Engineer: The target is the Co2+/Mg2+ efflux protein ApaG from a Gammaproteobacteria bacterium: MEASEFIKIDVTTSYIREQSDPVCGRYVFSYSIKIRNDGDERVRLLRRYWHIRDEIGKIQEVNGDGVVGQKPVILPKQTFEYTSAAIISTETGTMRGNYEMEYLSGEKFIAPVDPFLLAIPHVTH

The starting minibinder is: MSERERLERLAEEVKRALERGDREEVERILEEFARRHPPKRPIIIIVGDDYFILITPKGAKLHEVG

Structure prediction before any mutation:
Amino acid sequence: MEASEFIKIDVTTSYIREQSDPVCGRYVFSYSIKIRNDGDERVRLLRRYWHIRDEIGKIQEVNGDGVVGQKPVILPKQTFEYTSAAIISTETGTMRGNYEMEYLSGEKFIAPVDPFLLAIPHVTH
Amino acid sequence: MSERERLERLAEEVKRALERGDREEVERILEEFARRHPPKRPIIIIVGDDYFILITPKGAKLHEVG
Repeated sequence: MEASEFIKIDVTTSYIREQSDPVCGRYVFSYSIKIRNDGDERVRLLRRYWHIRDEIGKIQEVNGDGVVGQKPVILPKQTFEYTSAAIISTETGTMRGNYEMEYLSGEKFIAPVDPFLLAIPHVTH
Repeated sequence: MSERERLERLAEEVKRALERGDREEVERILEEFARRHPPKRPIIIIVGDDYFILITPKGAKLHEVG
């Protein structure tokens, strides 16, 4: 059983209309991520990777240390939650990626993040 | 002054401090704002193309987008 099966990741997104400028092709989204450690060993989040694609195929890739300035330790049965932002050039796009994690032993593993949608809410007149 | 106007001013103040490379001033601006205007829920403000401010009851911090 891969170590990533013990790391449960839940993502919630929101469009930030007040920070966006569709006329200039600027669409801002927040995303909130809950990372739950269902395993028996503590883990530390070391790095993040994002692949962000807009609807015309423009790709942004992010490789960074930690999340929101932190490399959190997530104890067994604990959930770590954070909120961040992404900017894309179209009304919709997708994000996917992973976190590089570390056990107390120093052994590392990848916790994947399934693709999730960035989209402006649909407005019916 | 409305909340939106306060947040716009905050973003502009931080942007100017960043342009000067004055990260200590950025920290001072954010700390003062959070003390005076604690939010009821998380607030995100984009600064330029590369940064955002996250404001929570615990404080205000500057982060890179992505």

Analyst: All structures and binding outcomes here are computed predictions, not measurements.

Engineer: What does the first trial, Ile46Leu in the binder's first strand, do?

Analyst: Predicted binding stays about level. Like isoleucine, leucine lies against target Gln19, Val28 and Ile87, and the backbone hydrogen bond to Gln19 persists. The starting design remains the template, the best so far.

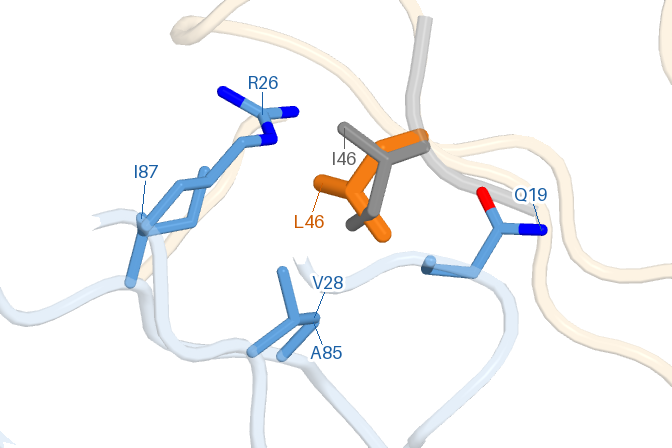
Ile46Leu near target Gln19, Val28 and Ile87, with the old side chain gray, the new one orange and target residues blue. In every panel, a dashed line is a polar contact in that particular model; only those that persist from model to model count as bonds in the text.

Engineer: What about Pro42Lys, in the loop before that strand?

Analyst: It is predicted to boost binding greatly. Proline makes no steady target contact, whereas lysine rests against target Thr83 and hydrogen-bonds to it, probably thanks to its long reach and polar tip. Lys42 joins the template.

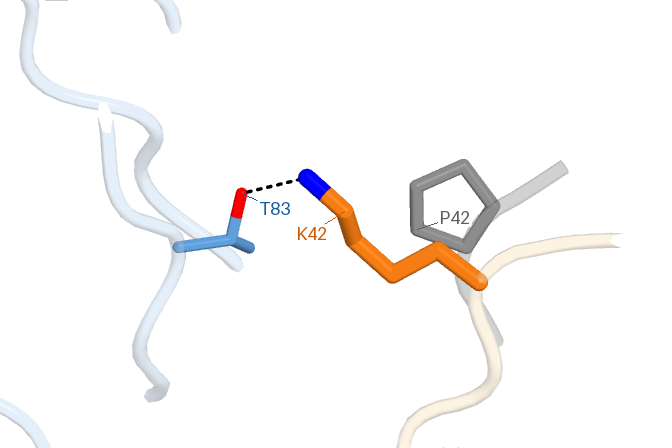
Pro42Lys beside target Thr83.

Engineer: And Ile46Val on that template?

Analyst: Little change is expected, so Ile46 stays. Valine keeps the same partners. Elsewhere, binder Ile44 trades target Ile16 for Thr83 and Gln19, while binder Lys42 and Val65 lose some packing.

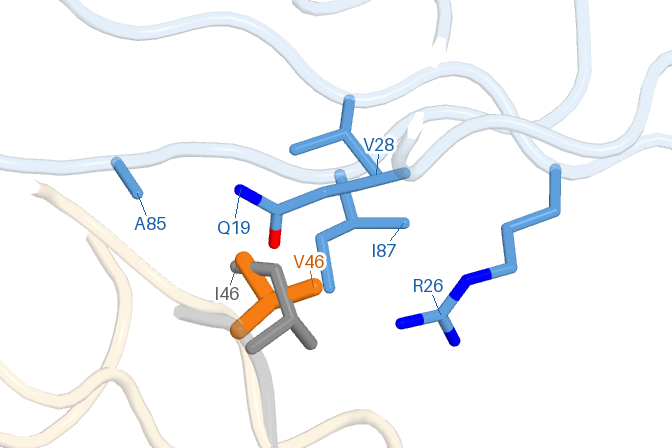
Ile46Val near target Gln19, Val28 and Ile87.

Engineer: How does Phe52Gln, in the second strand, fare?

Analyst: It is expected to hurt. The ring's packing against target Ser84 and Ala85 gives way to hydrogen bonds with Ser84 and the Ala85 backbone. These apparently cannot replace a broad nonpolar surface.

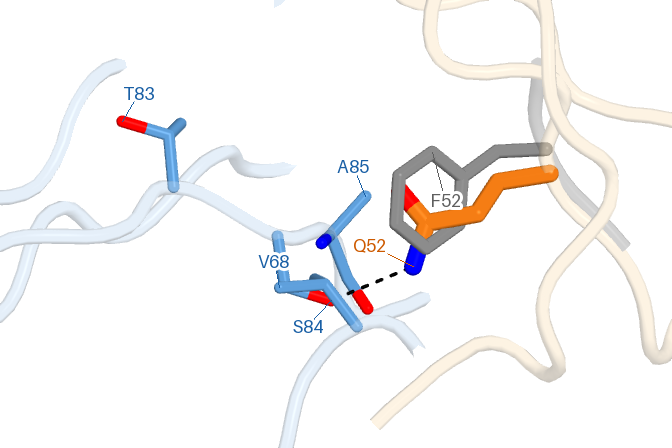
Phe52Gln near target Ser84 and Ala85.

Engineer: What happens with Ile46Phe?

Analyst: Predicted binding diminishes sharply. The complex cannot be modelled reliably, so there are no new contacts to explain the drop.

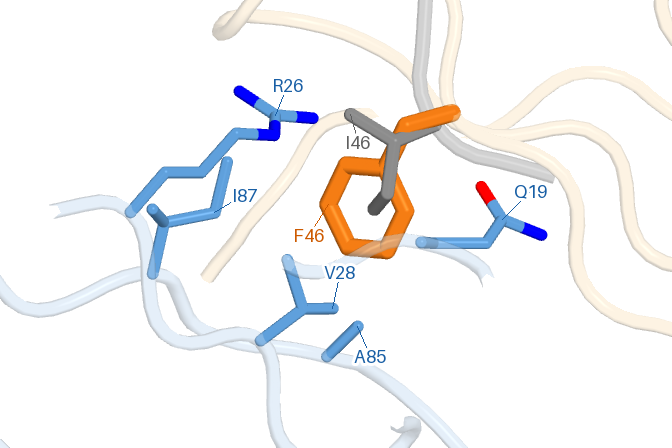
Ile46Phe near target Gln19, Val28 and Ile87.

Engineer: And Phe52Thr?

Analyst: This is expected to hurt badly. Threonine only grazes target Ala85, and binder Lys42, Ile44 and Ile46 lose their packing with Thr83, Ile16 and Ile87, respectively. It seems too short to cover the surface that phenylalanine does.

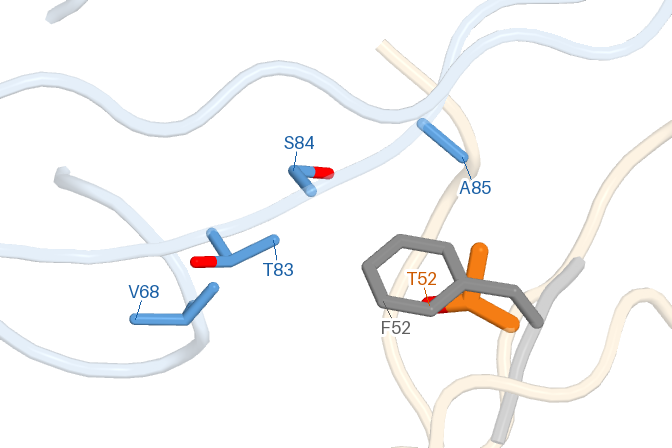
Phe52Thr near target Ser84 and Ala85.

Engineer: Suppose Ile45Tyr, Ile46Ala, Phe52Arg and Val65Ile come together?

Analyst: The set is predicted to diminish binding greatly, and no dependable binding geometry emerges. It replaces the nonpolar anchors Ile46 and Phe52, a plausible cause, but no single substitution can be blamed.

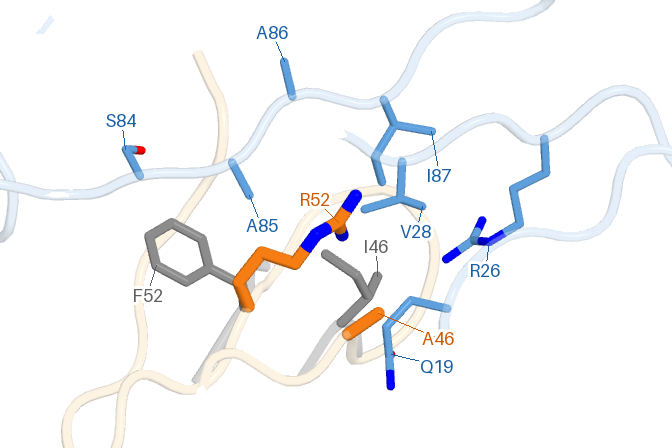
Phe52Arg and Ile46Ala, laid onto the earlier design's pose, near target Gln19, Val28, Ser84, Ala85 and Ile87.

Engineer: What does Glu64His do in the third strand?

Analyst: It leaves predicted binding essentially unchanged. Glutamate only brushes target Ser84 and histidine finds no steady partner, so little seems at stake. The template keeps Glu64.

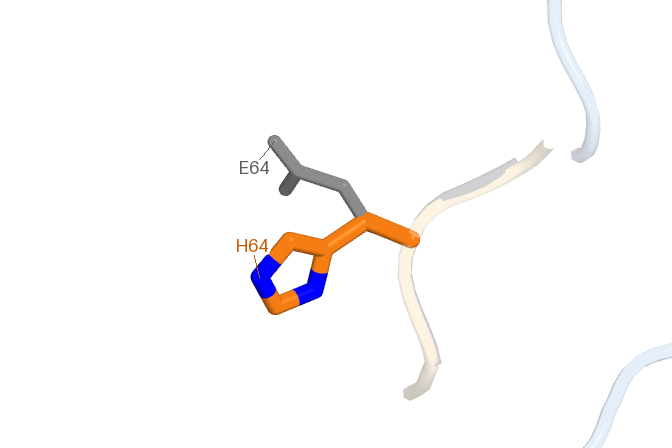
Glu64His, with no target residue close enough to be drawn.

Engineer: How about Ile45Tyr, His63Lys, Val65Ile and Gly66Lys?

Analyst: Together they are expected to hurt severely. In the template, His63 meets target Val68, Val65 meets Ile87, and the Gly66 backbone hydrogen-bonds to Tyr31, Arg48, Trp50 and Ala85. The variant's placement is too uncertain to say which of these suffers.

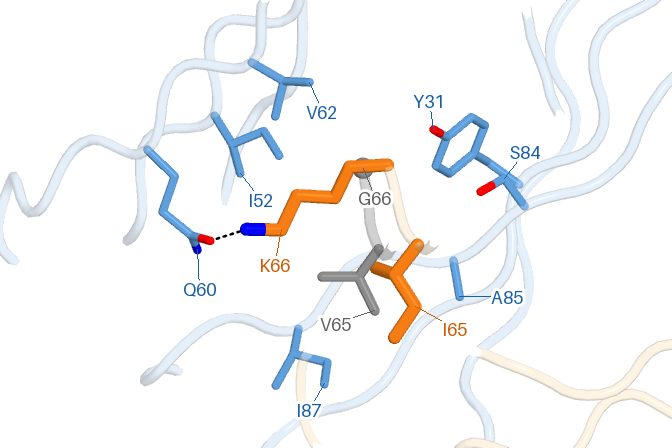
Gly66Lys and Val65Ile near target Tyr31, Val62, Ala85 and Ile87.

Engineer: And His63Ile alone, in the third strand?

Analyst: A large drop in binding is predicted. Isoleucine sits against target Val68 just as histidine does, so the contacts do not explain the loss.

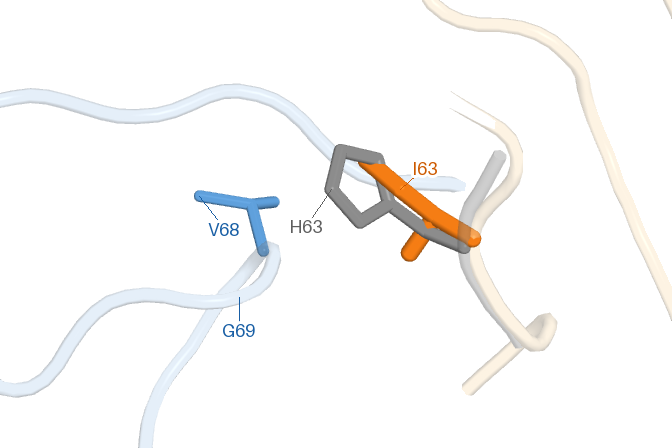
His63Ile near target Val68 and Gly69.

Engineer: What comes of Asp49Glu, Phe52Ala, Glu64Asp and Gly66Tyr?

Analyst: They are predicted to diminish binding heavily. Tyr66 keeps the backbone bonds, adds packing with target Ile52, Val62 and Ala86, and hydrogen-bonds to Gln60 and Ile87. But Ala52 loses target Ser84 and Ala85, and target Arg26 loses both its salt bridge with binder position 49 and its bond to the Gly48 backbone. Those losses may outweigh the gains.

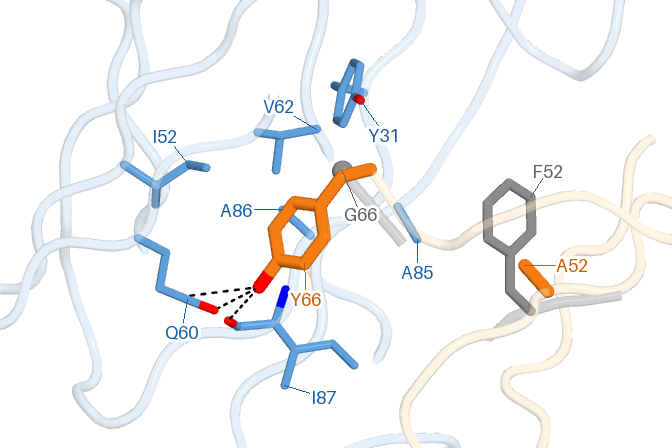
Gly66Tyr and Phe52Ala near target Tyr31, Ile52, Gln60, Val62 and Ala85.

Engineer: What about Ile44Thr, in the first strand?

Analyst: Expect it to hurt a great deal. Isoleucine lies against target Ile16, and a smaller, polar threonine may suit that greasy partner poorly, though the model offers no trustworthy arrangement to confirm this.

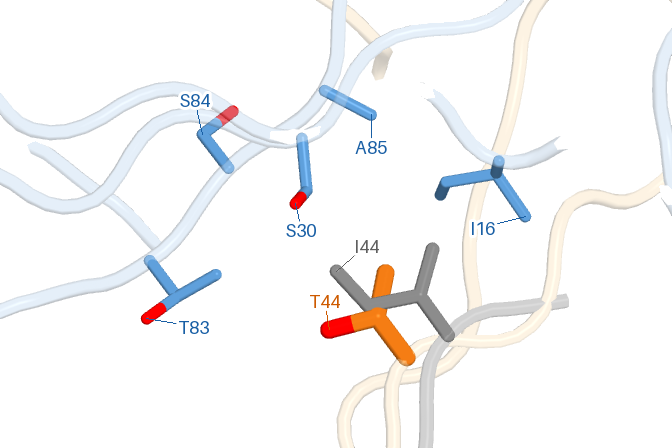
Ile44Thr near target Ile16, Thr83 and Ala85.

Engineer: And Lys42Leu, Ile44Phe, Ile46Gln and His63Met?

Analyst: Predicted binding falls steeply, and the binder has no reliable placement. The replaced residues contact target Thr83, Ile16, the patch around Val28, and Val68, so the damage could arise at any of these sites.

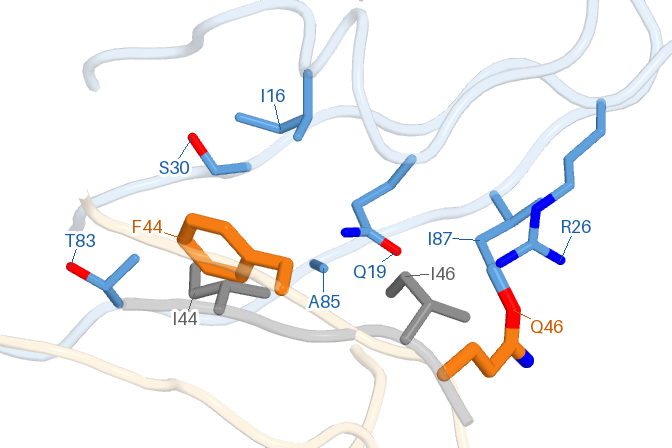
Ile44Phe and Ile46Gln near target Ile16, Gln19, Thr83 and Ile87.

Engineer: How does Gly66Asp do at the binder's C-terminus?

Analyst: It is predicted to diminish binding greatly. Aspartate forms a salt bridge with target Arg48, hydrogen-bonds to Tyr31 and touches Trp50 and Val62. The backbone bond to Ala85 survives, but those to Tyr31, Arg48 and Trp50 vanish. The side chain may be displacing the chain end from a site that suits it better.

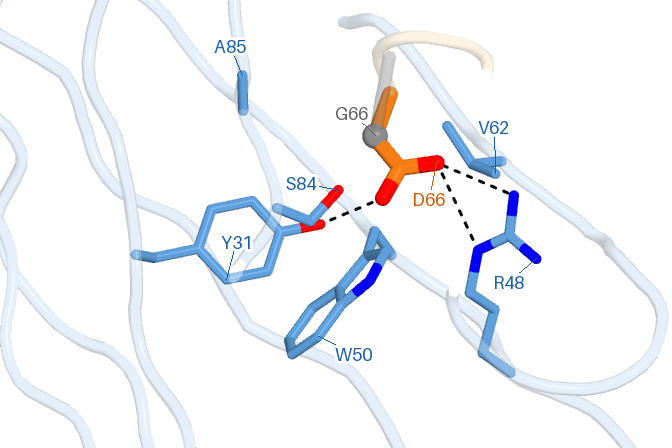
Gly66Asp near target Tyr31, Arg48, Trp50 and Val62.

Engineer: What of Lys42Glu, Gly48Pro, His63Tyr and Glu64Ala?

Analyst: This combination is expected to hurt substantially. Glu42 hardly reaches target Thr83, and both Pro48 and binder Asp49 let go of target Arg26, perhaps because proline reshapes their loop. Tyr63 still meets target Val68. The individual effects cannot be separated.

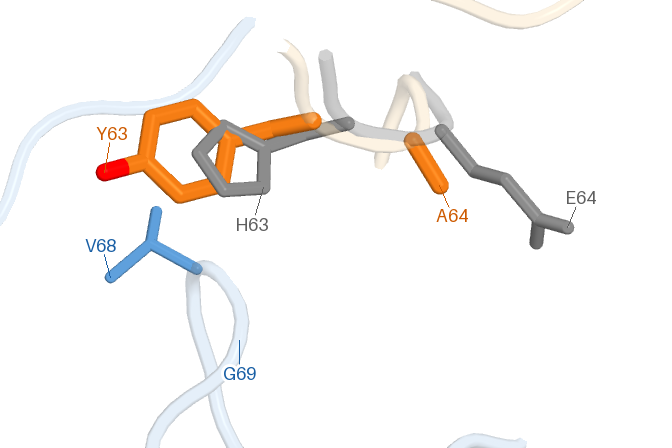
His63Tyr and Glu64Ala near target Val68 and Gly69.

Engineer: And Ile45Phe, Ile46Phe, Gly48Asp and His63Tyr?

Analyst: Binding is predicted to diminish sharply. Phe45 packs against target Gln19 and Phe46 adds Ala85, so a ring can be accommodated at 46 here. Asp48, however, loses glycine's backbone bond to target Arg26. That may contribute, but Ile46Phe fares poorly even alone.

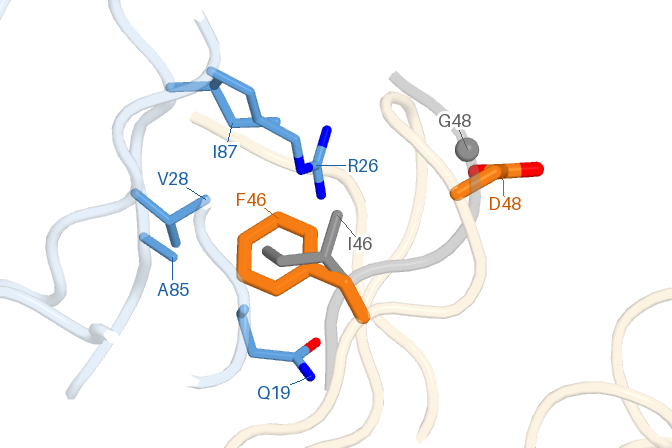
Ile46Phe and Gly48Asp near target Gln19, Arg26, Val28 and Ile87.

Engineer: What does Ile45Gln do in the first strand?

Analyst: It is expected to help. Isoleucine only skims target Gln19, while glutamine hydrogen-bonds to it, suggesting a better match for that polar amide. Binder Ile44 also gains a backbone bond to Gln19, though it loses target Ile16. The template takes on Gln45.

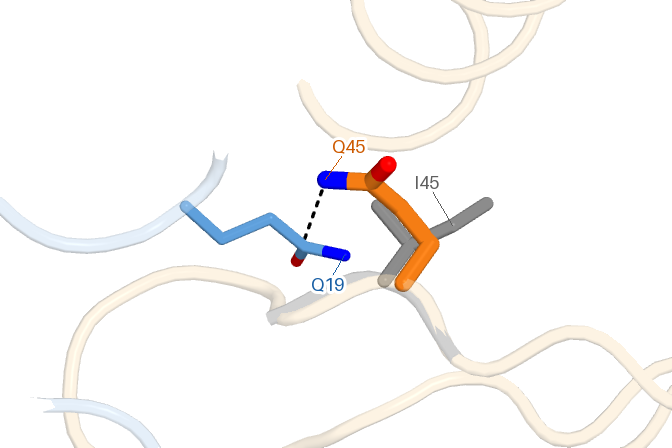
Ile45Gln beside target Gln19.

Engineer: How about Glu31Arg in the second helix, with Ile46Met, Leu54Glu and Gly66Ala?

Analyst: The group is predicted to boost binding and becomes the template. Flexible Met46 keeps isoleucine's partners and adds target Ala85. Ala66 retains backbone bonds to target Tyr31, Arg48 and Ala85, swapping Trp50 for Ser84, and binder Asp49 gains contact with Ile87. Neither Arg31 nor Glu54 touches the target steadily. The gain belongs to the group as a whole.

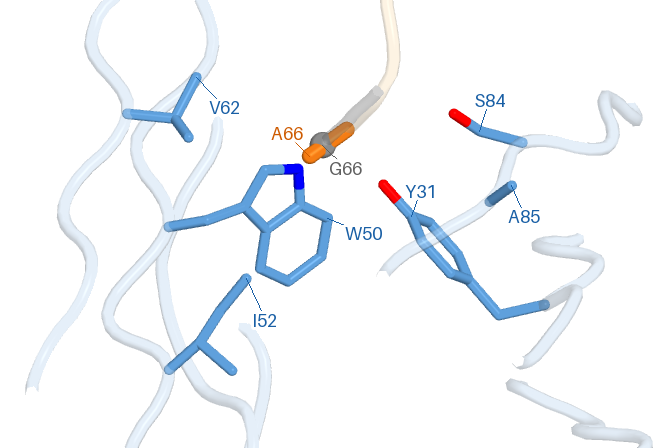
Gly66Ala near target Tyr31, Trp50, Ser84 and Ala85.

Engineer: And Met46Ala from there?

Analyst: That is expected to hurt, so Met46 stays. Alanine keeps the backbone bond to target Gln19 but gives up packing with Gln19, Val28, Ala85 and Ile87, probably leaving that patch uncovered. Binder Gln45 also loses its hydrogen bond to Gln19.

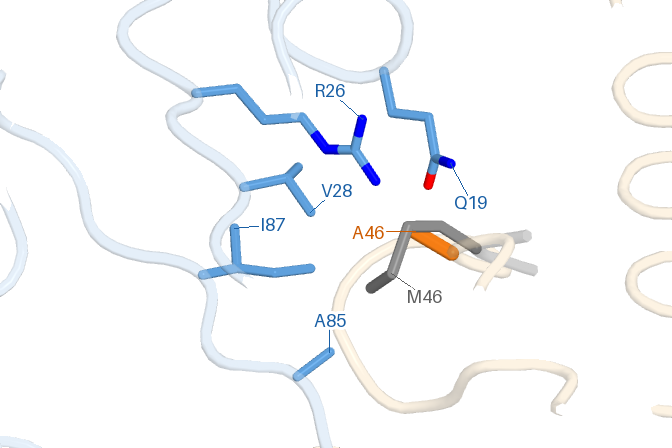
Met46Ala near target Gln19, Val28, Ala85 and Ile87.

Engineer: Which design comes out best overall?

Analyst: The one carrying Glu31Arg, Pro42Lys, Ile45Gln, Ile46Met, Leu54Glu and Gly66Ala. It is predicted to bind far better than the start, with a confidently modelled interface. Its sequence is: MSERERLERLAEEVKRALERGDREEVERILREFARRHPPKRKIIQMVGDDYFIEITPKGAKLHEVA

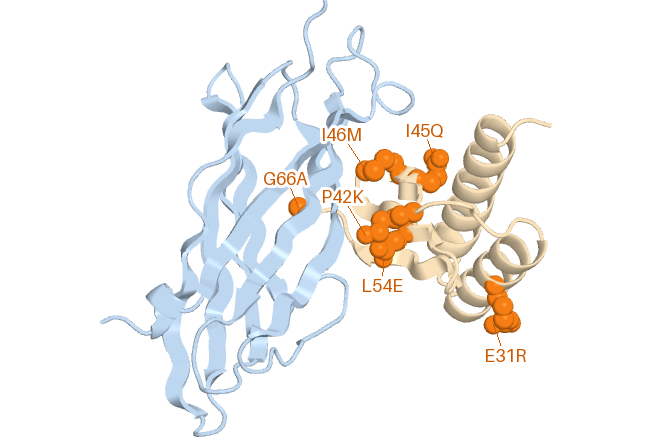
The final complex, with the target pale blue, the binder pale orange and side chains that differ from the start as orange spheres.

Engineer: So what does this target want from a binder?

Analyst: The predictions favor nonpolar cover over the target's strands: isoleucine at binder position 44 against Ile16, methionine or a branched aliphatic residue at 46 against Val28 and Ile87, and phenylalanine at 52 over Ser84 and Ala85. Around these, they favor Lys42 reaching target Thr83, Gln45 pairing with Gln19, Gly48 and Asp49 holding Arg26, and His63 beside Val68. At 66, glycine or alanine lets the backbone engage target Tyr31, Arg48 and Ala85.

They disfavor threonine at 44, alanine or phenylalanine at 46, glutamine or threonine at 52, isoleucine at 63 and aspartate at 66. Added hydrogen bonds and salt bridges appear to pay only when the main packing and backbone bonds survive.